# Interface swaps in a minibinder against EngB

The target is the probable bacterial GTP-binding protein EngB.

Target sequence: MNRKSSYLNIEFLSACTEARLYPEDFGHEVAICGRSNSGKSSIINALANSKKLAKTSNTPGRTQSINFFSVNSDTNYKLVDLPGYGYAKASKKMQKDWGRQITGYMNSRDSLRAIILIMDIRHPFQKTDMDFLAWCQKYNLPVQLLLNKADKISRNKGLNALSASKKELTNLALLNDPLLFSAKTHDGVEQLANYILSWVESA

Starting binder sequence: MNEKLLKQFPEFAQKADELEDIIEENDPDQIEAAEFVIEAQKEYLEKHPTELVKKAYEADYEAFKAFKAANQ

Predicted structure:
Amino acid sequence: MNRKSSYLNIEFLSACTEARLYPEDFGHEVAICGRSNSGKSSIINALANSKKLAKTSNTPGRTQSINFFSVNSDTNYKLVDLPGYGYAKASKKMQKDWGRQITGYMNSRDSLRAIILIMDIRHPFQKTDMDFLAWCQKYNLPVQLLLNKADKISRNKGLNALSASKKELTNLALLNDPLLFSAKTHDGVEQLANYILSWVESA
Amino acid sequence: MNEKLLKQFPEFAQKADELEDIIEENDPDQIEAAEFVIEAQKEYLEKHPTELVKKAYEADYEAFKAFKAANQ
Repeated sequence: MNRKSSYLNIEFLSACTEARLYPEDFGHEVAICGRSNSGKSSIINALANSKKLAKTSNTPGRTQSINFFSVNSDTNYKLVDLPGYGYAKASKKMQKDWGRQITGYMNSRDSLRAIILIMDIRHPFQKTDMDFLAWCQKYNLPVQLLLNKADKISRNKGLNALSASKKELTNLALLNDPLLFSAKTHDGVEQLANYILSWVESA
Repeated sequence: MNEKLLKQFPEFAQKADELEDIIEENDPDQIEAAEFVIEAQKEYLEKHPTELVKKAYEADYEAFKAFKAANQ
């Protein structure tokens, strides 16, 4: 049985430091975000079965880009890589600049359908994560939670974290139950790919 | 993950896990990120000068030096 070379055909479109550079706003897109160390670039690379499609950017004090990718060679379907939050030594100015950038993105993209939020399963639901969830709720953006780095803990601890996450989010509207995930072992990658297709292809 | 460290000093344990992940990835583009993590750990130790935190910091600092030397 032959394996697929990737779960999604993801191709880089542009890296945008300001809104005037964004691709034309048509079709449907899904954005991905999380704490700076949550493994976001590794998830994008796992979806594409590529080691270097997305790169980690951990340079404090520089404006981070919003990176646009096409899904399955169709620019009507996009995956959008948002700058991470919660840098270890982030200044108040950096937090403000990040918030302004994300607000600008969310206000300019009528095609945005959902947010994929990544947490490290060992350290979930930090204050910055909860602030971001509240923000998504304010904008009526549906959220899919990924509990990444599940390979770093036992299966029993992973299932306990999953159960605790469902209880933590009882009062929030989520797209699906939180998903146990490992970009390293690819556990959960196929299901995430299927979720992404369902969200961008639906009207 | 050090379970005593996680239970008593969860913020430090998170930083220790972050540093371990950076070192395991062994990507020279992440040297600056590692520097920010180790400095945050040092600041934490100054506020919480226990033997548990001190020993964990010292081990992480040695691992950080080795990572940096291997990737410069």

All structures and binding effects described here come from computation, not experiment.

## Trial 1

The starting binder, the first parent, receives isoleucine in place of Leu6, alanine in place of Glu18 and glutamine in place of Glu39. Predicted affinity is lower, and the parent is kept. The variant cannot be placed reliably on the target. In the parent, Glu18 on helix 2 hydrogen-bonds to EngB Asn37, while the other two residues only graze the target. Alanine's side chain cannot form that bond, which may contribute.

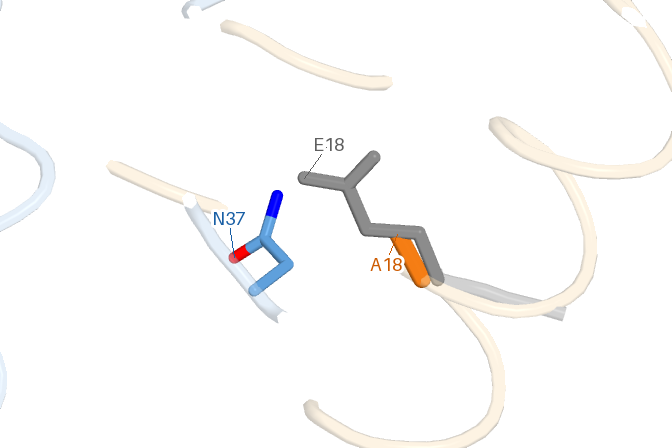
Alanine in place of binder Glu18 near EngB Asn37, with the old side chain gray, the new one orange and the target residue blue. The close-ups each come from a single predicted structure, whose polar contacts are dashed; the description keeps to bonds found in a majority of the models.

## Trial 2

Aspartate in place of binder Glu3, tyrosine in place of Pro10 and asparagine in place of Glu18 are together predicted to be strongly deleterious. No dependable complex emerges. The shorter side chains may fail to preserve the salt bridge from Glu3 to EngB Lys157 and the hydrogen bond from Glu18 to EngB Asn37.

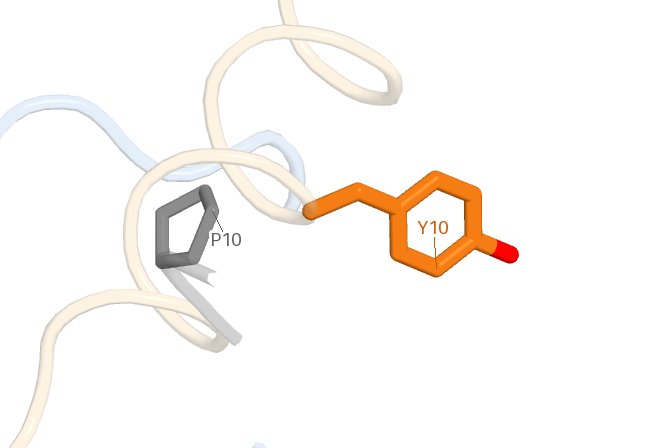
Tyrosine in place of binder Pro10, overlaid on the parent's pose, with no target residue near enough to draw.

## Trial 3

The binder takes phenylalanine in place of Glu3, glutamate in place of Leu6, glycine in place of Gln14 and alanine in place of Phe36. It greatly underperforms in silico, and its binding mode is uncertain. The swaps remove the charge paired with EngB Lys157 and the side chains resting against EngB His123, Pro60 and Lys89. Glycine may also loosen helix 2.

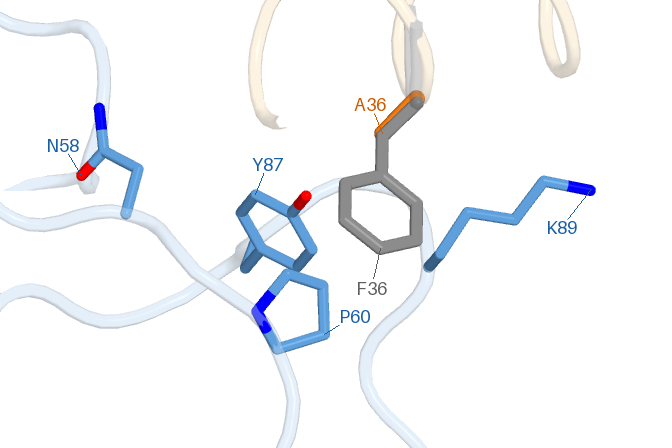
Alanine in place of binder Phe36, with EngB Asn58, Pro60, Tyr87 and Lys89.

## Trial 4

Arginine in place of binder Leu6, leucine in place of both Gln30 and Ala40, and threonine in place of Glu43 are expected to hurt. Without a reliable model, only the parent offers clues. On its helix 3, Gln30 hydrogen-bonds to EngB Asn58 and Glu43 pairs with EngB Lys89. Leucine lacks the polar group for the first interaction, and threonine lacks the charge for the second.

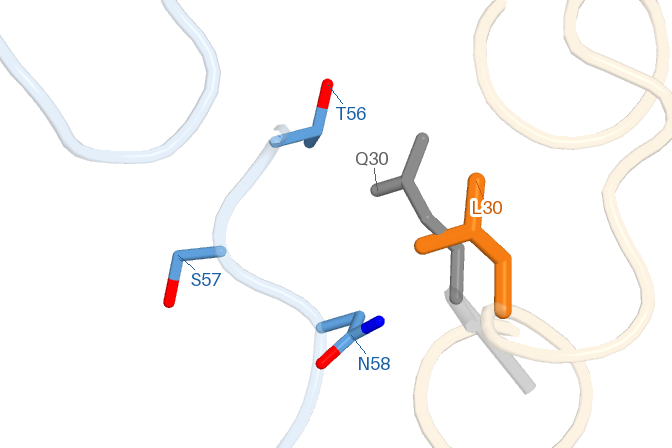
Leucine in place of binder Gln30, with EngB Thr56, Ser57 and Asn58.

## Trial 5

Binder helix 2 receives glutamine in place of Pro10, asparagine in place of Ala13 and tyrosine in place of Asp17. The set is computed to be highly unfavorable, and the variant's placement is unresolved. The parent's Asp17 forms a salt bridge with EngB Arg122 and a hydrogen bond with EngB His123. A bulky, neutral ring is probably a poor substitute for that compact carboxylate.

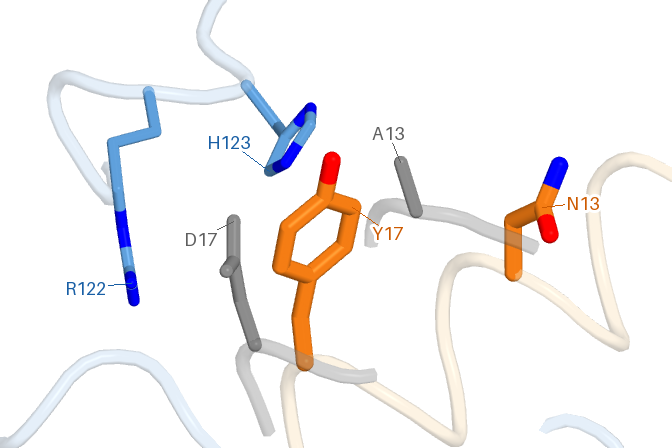
Tyrosine in place of binder Asp17 and asparagine in place of Ala13, with EngB Arg122 and His123.

## Trial 6

The binder takes serine in place of Ala13, valine in place of Gln14, asparagine in place of Asp29 and methionine in place of Ala33. Predicted affinity is higher, and this variant becomes the parent.

Where Ala33 lay against EngB Asn58, the long, flexible methionine reaches the rings of EngB Pro60 and Tyr87, good partners for a nonpolar side chain. Binder Asn29 makes a backbone hydrogen bond with EngB Asn58, whereas aspartate had no lasting contact, and binder Ala40 now meets EngB Lys89. The serine and valine keep their predecessors' contacts with EngB His123. The helix 3 changes therefore seem the likelier source of the gain, although neither is tested alone.

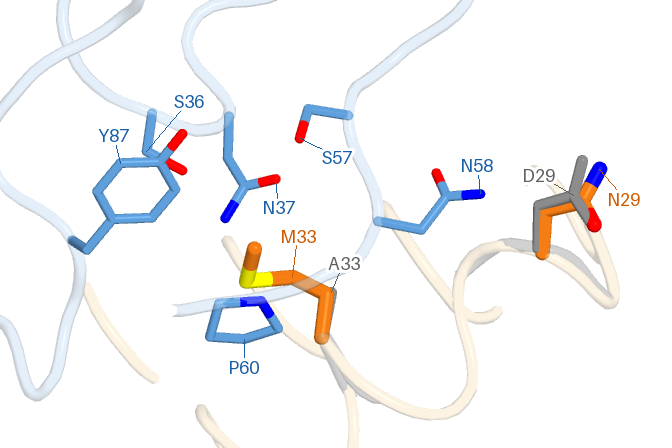
Methionine in place of binder Ala33 and asparagine in place of Asp29, with EngB residues including Asn58, Pro60 and Tyr87.

## Trial 7

With methionine in place of binder Glu18, valine in place of Asn29, and arginine in place of both Gln30 and Glu32, predicted affinity is much lower. In this parent, Glu18 forms a salt bridge with EngB Arg35, and Glu32 hydrogen-bonds to EngB Thr59. Both interactions disappear, although Val29 keeps the backbone bond and Arg30 gains a hydrogen bond to EngB Asn37. Shedding acids while adding arginines probably suits this basic surface poorly.

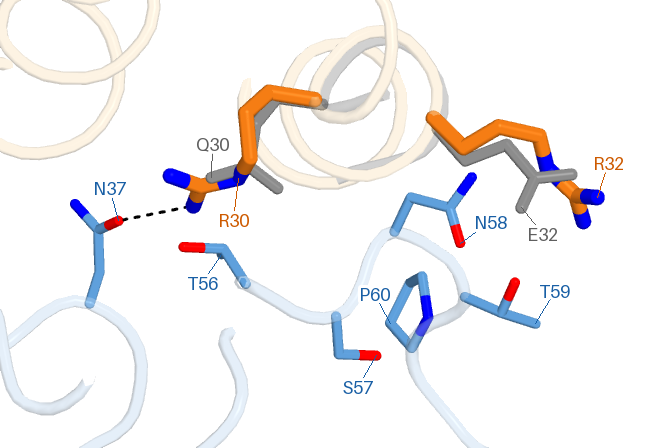
Arginine in place of binder Gln30 and Glu32, with EngB residues including Asn37, Thr56, Asn58 and Thr59.

## Trial 8

This trial puts glutamate in place of binder Leu6, glutamine in place of Val14, aspartate in place of Asn29 and asparagine in place of Phe36. The combination is expected to hurt badly. The parent's Phe36 spans EngB Pro60, Tyr87, Ala88 and Lys89, but asparagine only brushes the proline. Binder positions 29, 30 and 33 lose their contacts too. This loosening along helix 3 apparently outweighs a new hydrogen bond from Gln14 to EngB Gln126.

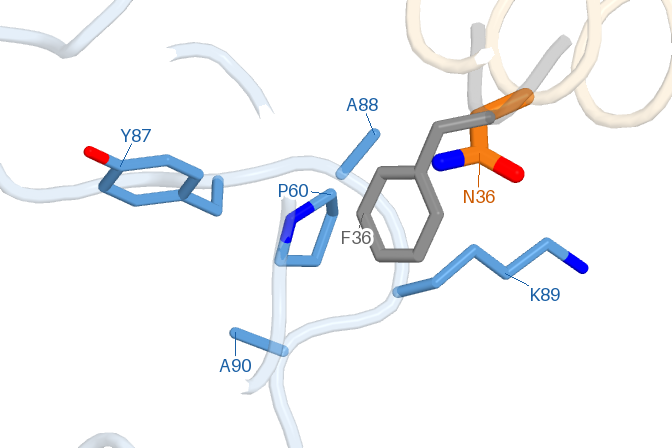
Asparagine in place of binder Phe36, with EngB Pro60 and Tyr87 through Ala90.

## Trial 9

A binder with arginine in place of Glu18, phenylalanine in place of Gln30 and lysine in place of Glu32 underperforms by a wide margin in silico. Its bound structure is uncertain. Reversing the charge at position 18 would set a cation beside EngB Arg35, plausibly turning attraction into repulsion.

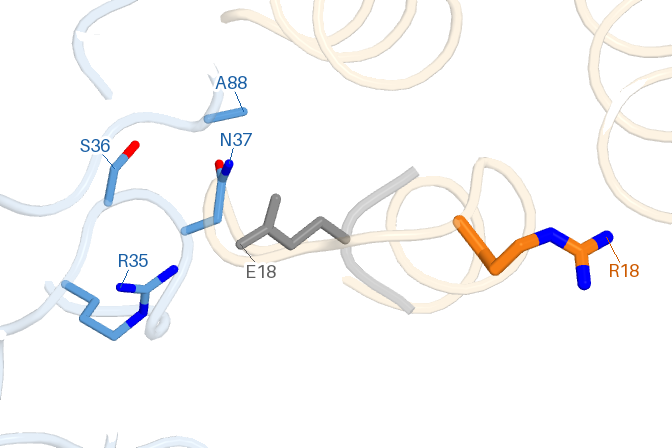
Arginine in place of binder Glu18, overlaid on the parent's pose, with EngB Arg35, Ser36, Asn37 and Ala88.

## Trial 10

Glutamine in place of binder Met1, histidine in place of Phe9, aspartate in place of Asn29 and alanine in place of Phe36 are predicted to be severely deleterious. No trustworthy arrangement is found. The parent's contacts from Met1 to EngB Arg122, from Asn29 to EngB Asn58 and around the Phe36 ring are all at risk, so the cause cannot be assigned.

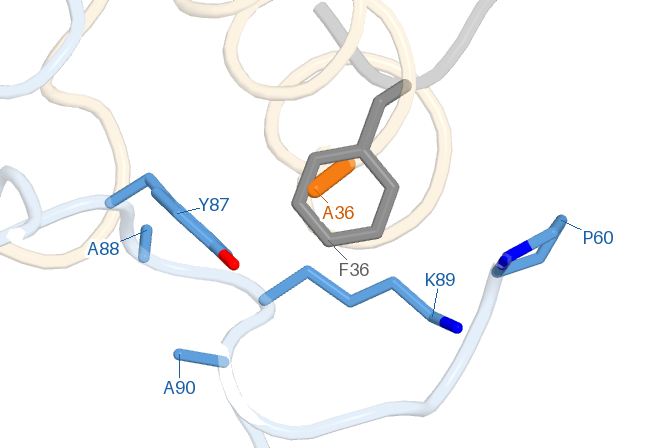
Alanine in place of binder Phe36, with EngB Pro60 and Tyr87 through Ala90.

## Trial 11

The binder receives leucine in place of Lys15, glycine in place of Phe36 and serine in place of Thr50. The set is predicted to be beneficial, and the variant becomes the parent.

The contacts do not readily explain this. Glycine only skims EngB Tyr87 and Lys89, while binder Met33 loses its packing against EngB Pro60 and binder Ala40 against EngB Lys89. In return, binder Asn29 settles against EngB Asn58 and Leu15 lightly touches EngB Ala88. Ser50 makes no lasting contact. Removing a positive charge near a basic target may help, and the aromatic ring is evidently dispensable in this combination.

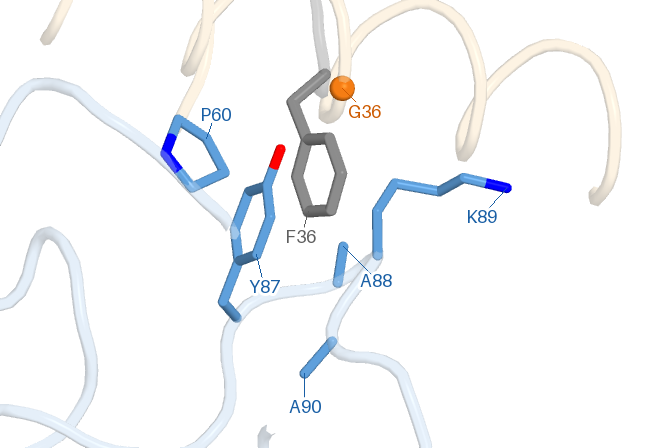
Glycine in place of binder Phe36, with EngB Pro60 and Tyr87 through Ala90.

## Trial 12

Aspartate in place of binder Glu20, alanine in place of Met33, asparagine in place of Gly36 and leucine in place of Asp60 are computed to be unfavorable. Position 33 gives up EngB Tyr87 for EngB Asn58. Binder Glu18 also loses its salt bridge and Asn29 its packing, and the new contact from Asn36 to EngB Lys89 seems insufficient compensation. Binder positions 20 and 60 stay off the interface.

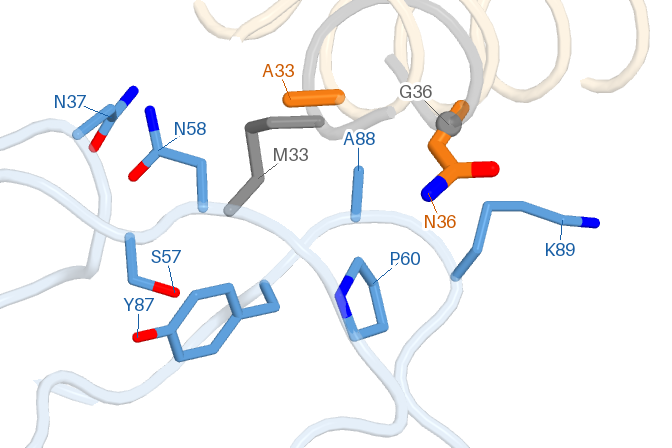
Alanine in place of binder Met33 and asparagine in place of Gly36, with EngB residues including Asn58, Tyr87 and Lys89.

## Trial 13

The binder takes aspartate in place of Asn2, alanine in place of both Ser13 and Met33, and glutamate in place of Val14. Predicted affinity is far lower, with no well-defined complex. Possible causes include losing methionine's reach to EngB Tyr87 and putting a charge where valine lay against EngB His123.

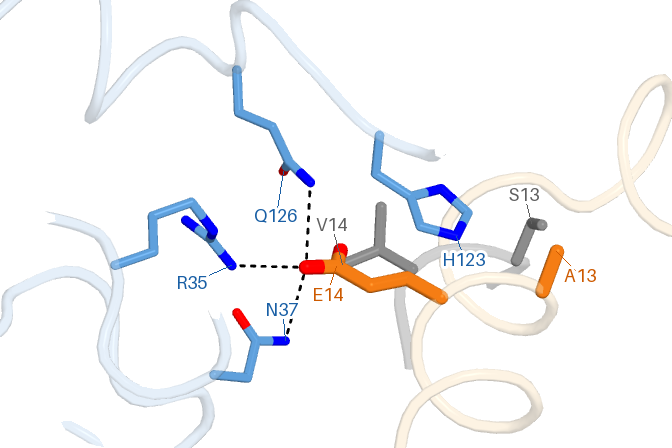
Glutamate in place of binder Val14 and alanine in place of Ser13, with EngB Arg35, Asn37, His123 and Gln126.

## Trial 14

Glutamine in place of binder Leu6, alanine in place of Glu18, isoleucine in place of Glu25 and lysine in place of Glu39 are expected to hurt considerably. Alanine forfeits the salt bridge to EngB Arg35. The new lysine brings a like charge close to EngB Lys89, which also loses its pairing with binder Glu43. These electrostatic costs appear to exceed any benefit from Gln6 hydrogen-bonding to the backbone of EngB Arg122.

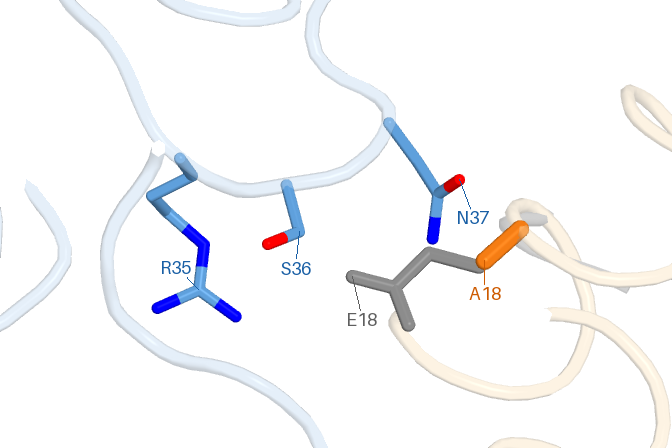
Alanine in place of binder Glu18, with EngB Arg35, Ser36 and Asn37.

## Trial 15

Methionine in place of binder Gln41, alanine in place of Leu45 and proline in place of Glu51 are predicted to be roughly neutral, and the parent is kept. None of these positions steadily touches the target before or after, which fits the outcome. Elsewhere, binder Glu32 gains a hydrogen bond to EngB Thr59 and Met33 meets EngB Asn37, while binder Asn29 loses its packing.

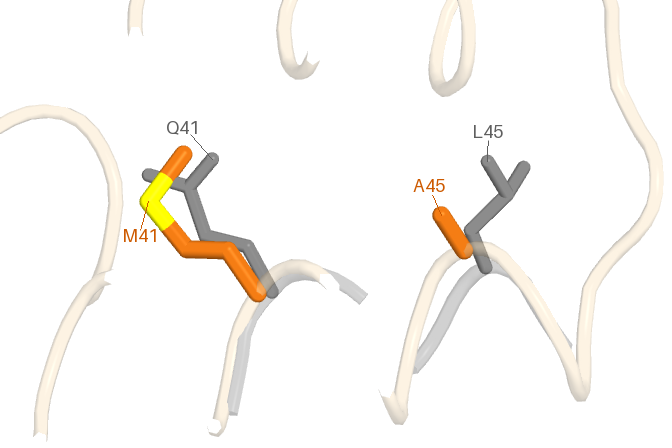
Methionine in place of binder Gln41 and alanine in place of Leu45, with no target residue near enough to draw.

## Trial 16

With glutamine in place of Leu6, histidine in place of Phe9 and alanine in place of Met33, the binder markedly underperforms in silico. Gln6 again bonds to the backbone of EngB Arg122, but position 33 loses hold of the target. As in trial 12, binder Glu18 loses its salt bridge and Asn29 its packing. The recurrence suggests that methionine supports contacts beyond its own.

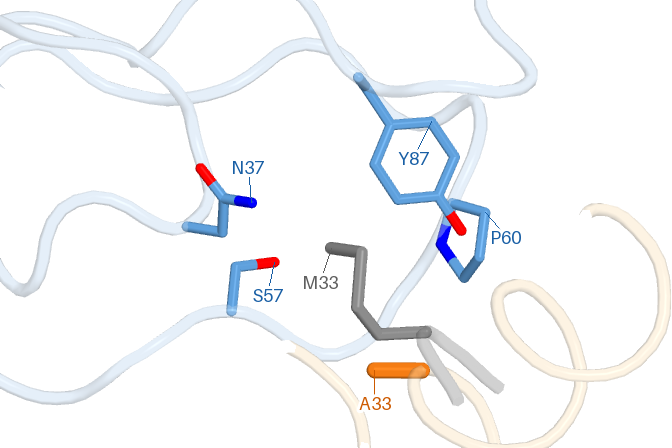
Alanine in place of binder Met33, with EngB Asn37, Ser57, Pro60 and Tyr87.

## Trial 17

Aspartate in place of binder Glu24, glutamate in place of Asn29 and phenylalanine in place of Ala40 are computed to be very unfavorable. Glu24 bridges EngB Lys152 and Lys184, whereas the shorter aspartate reaches only the former. Binder position 29 disengages from EngB Asn58, as does Glu32 from EngB Pro60. The new ring rests against EngB Lys89 but apparently cannot offset these losses.

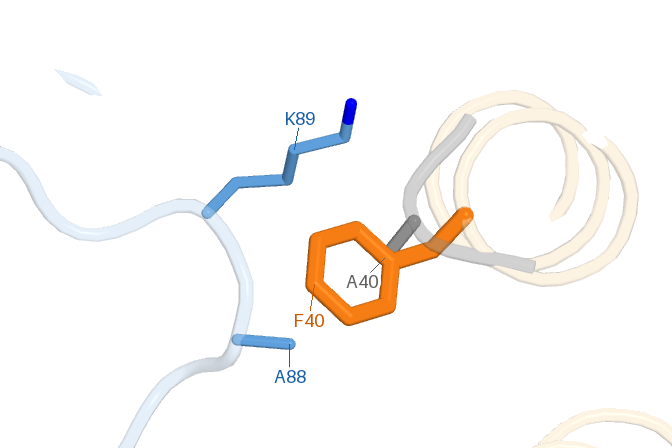
Phenylalanine in place of binder Ala40, with EngB Ala88 and Lys89.

## Trial 18

The binder receives aspartate in place of Asn29, lysine in place of Glu32, alanine in place of Gly36 and leucine in place of Val37. Predicted affinity is essentially unchanged, and the parent is kept. Asp29 leaves EngB Asn58, but Lys32 still lies against EngB Pro60 and Ala36 meets EngB Tyr87. Binder Glu18 gains a hydrogen bond to EngB Asn37, and Met33 adds packing against EngB Asn37 and Pro60, so gains may balance losses. Binder Asp29, Lys32 and Ala36 each appeared in much poorer variants, showing that a combined result need not apply to each swap.

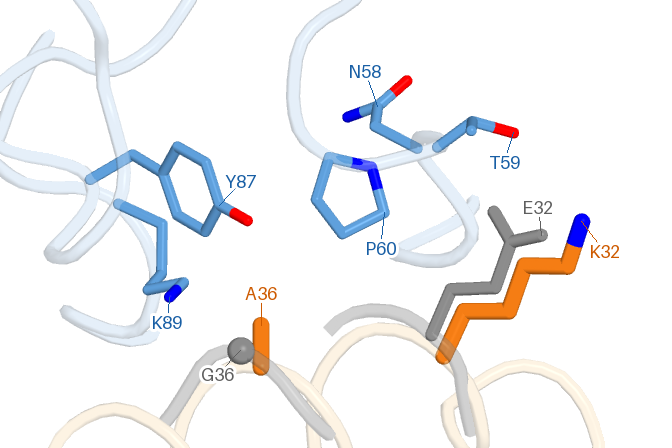
Lysine in place of binder Glu32 and alanine in place of Gly36, with EngB residues including Pro60 and Tyr87.

## Final design and target preferences

The best design comes from trial 11 and carries Ser13, Val14, Leu15, Asn29, Met33, Gly36 and Ser50. It far outperforms the starting binder in silico, with a confidently predicted interface.

Final binder sequence: MNEKLLKQFPEFSVLADELEDIIEENDPNQIEMAEGVIEAQKEYLEKHPSELVKKAYEADYEAFKAFKAANQ

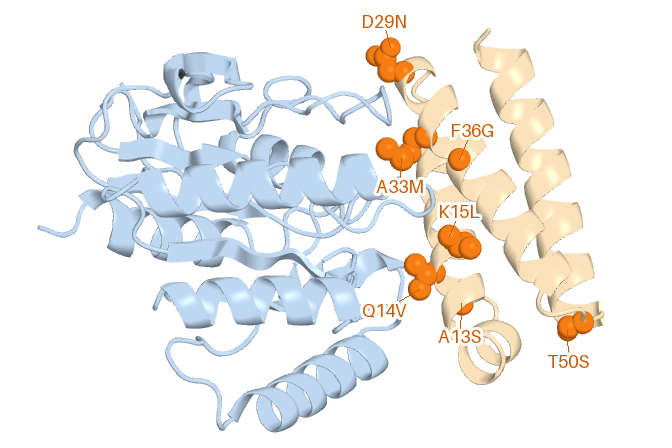
The final complex, with EngB pale blue, the binder pale orange and side chains that differ from the start as orange spheres.

The predictions favor an acidic face on binder helix 2. Asp17 pairs with EngB Arg122, Glu18 with EngB Arg35, and Glu24 with EngB Lys152 and Lys184, where glutamate's length seems useful. Binder Asp21 engages EngB Arg122, Lys149 and Lys152 despite the target's nearby Asp120, though it is never varied. Binder Glu3 and Glu43 extend the pattern to EngB Lys157 and Lys89, respectively.

For packing, the predictions favor a long nonpolar side chain at binder position 33 against EngB Tyr87. It is accompanied by Val14 against EngB His123, and by the neutral amides of binder Asn29 and Gln30 against EngB Asn58 and Thr56. Binder position 36 can be small, and position 32 accepts lysine in at least one setting.

The predictions argue against removing the helix 2 acids that pair with the target, placing positive charge beside EngB Arg35 or Lys89, or trimming binder Met33 to alanine. Every variant that replaces binder Leu6 also fares worse, despite that residue's slight contacts. Because all swaps come in groups, these preferences remain inferences.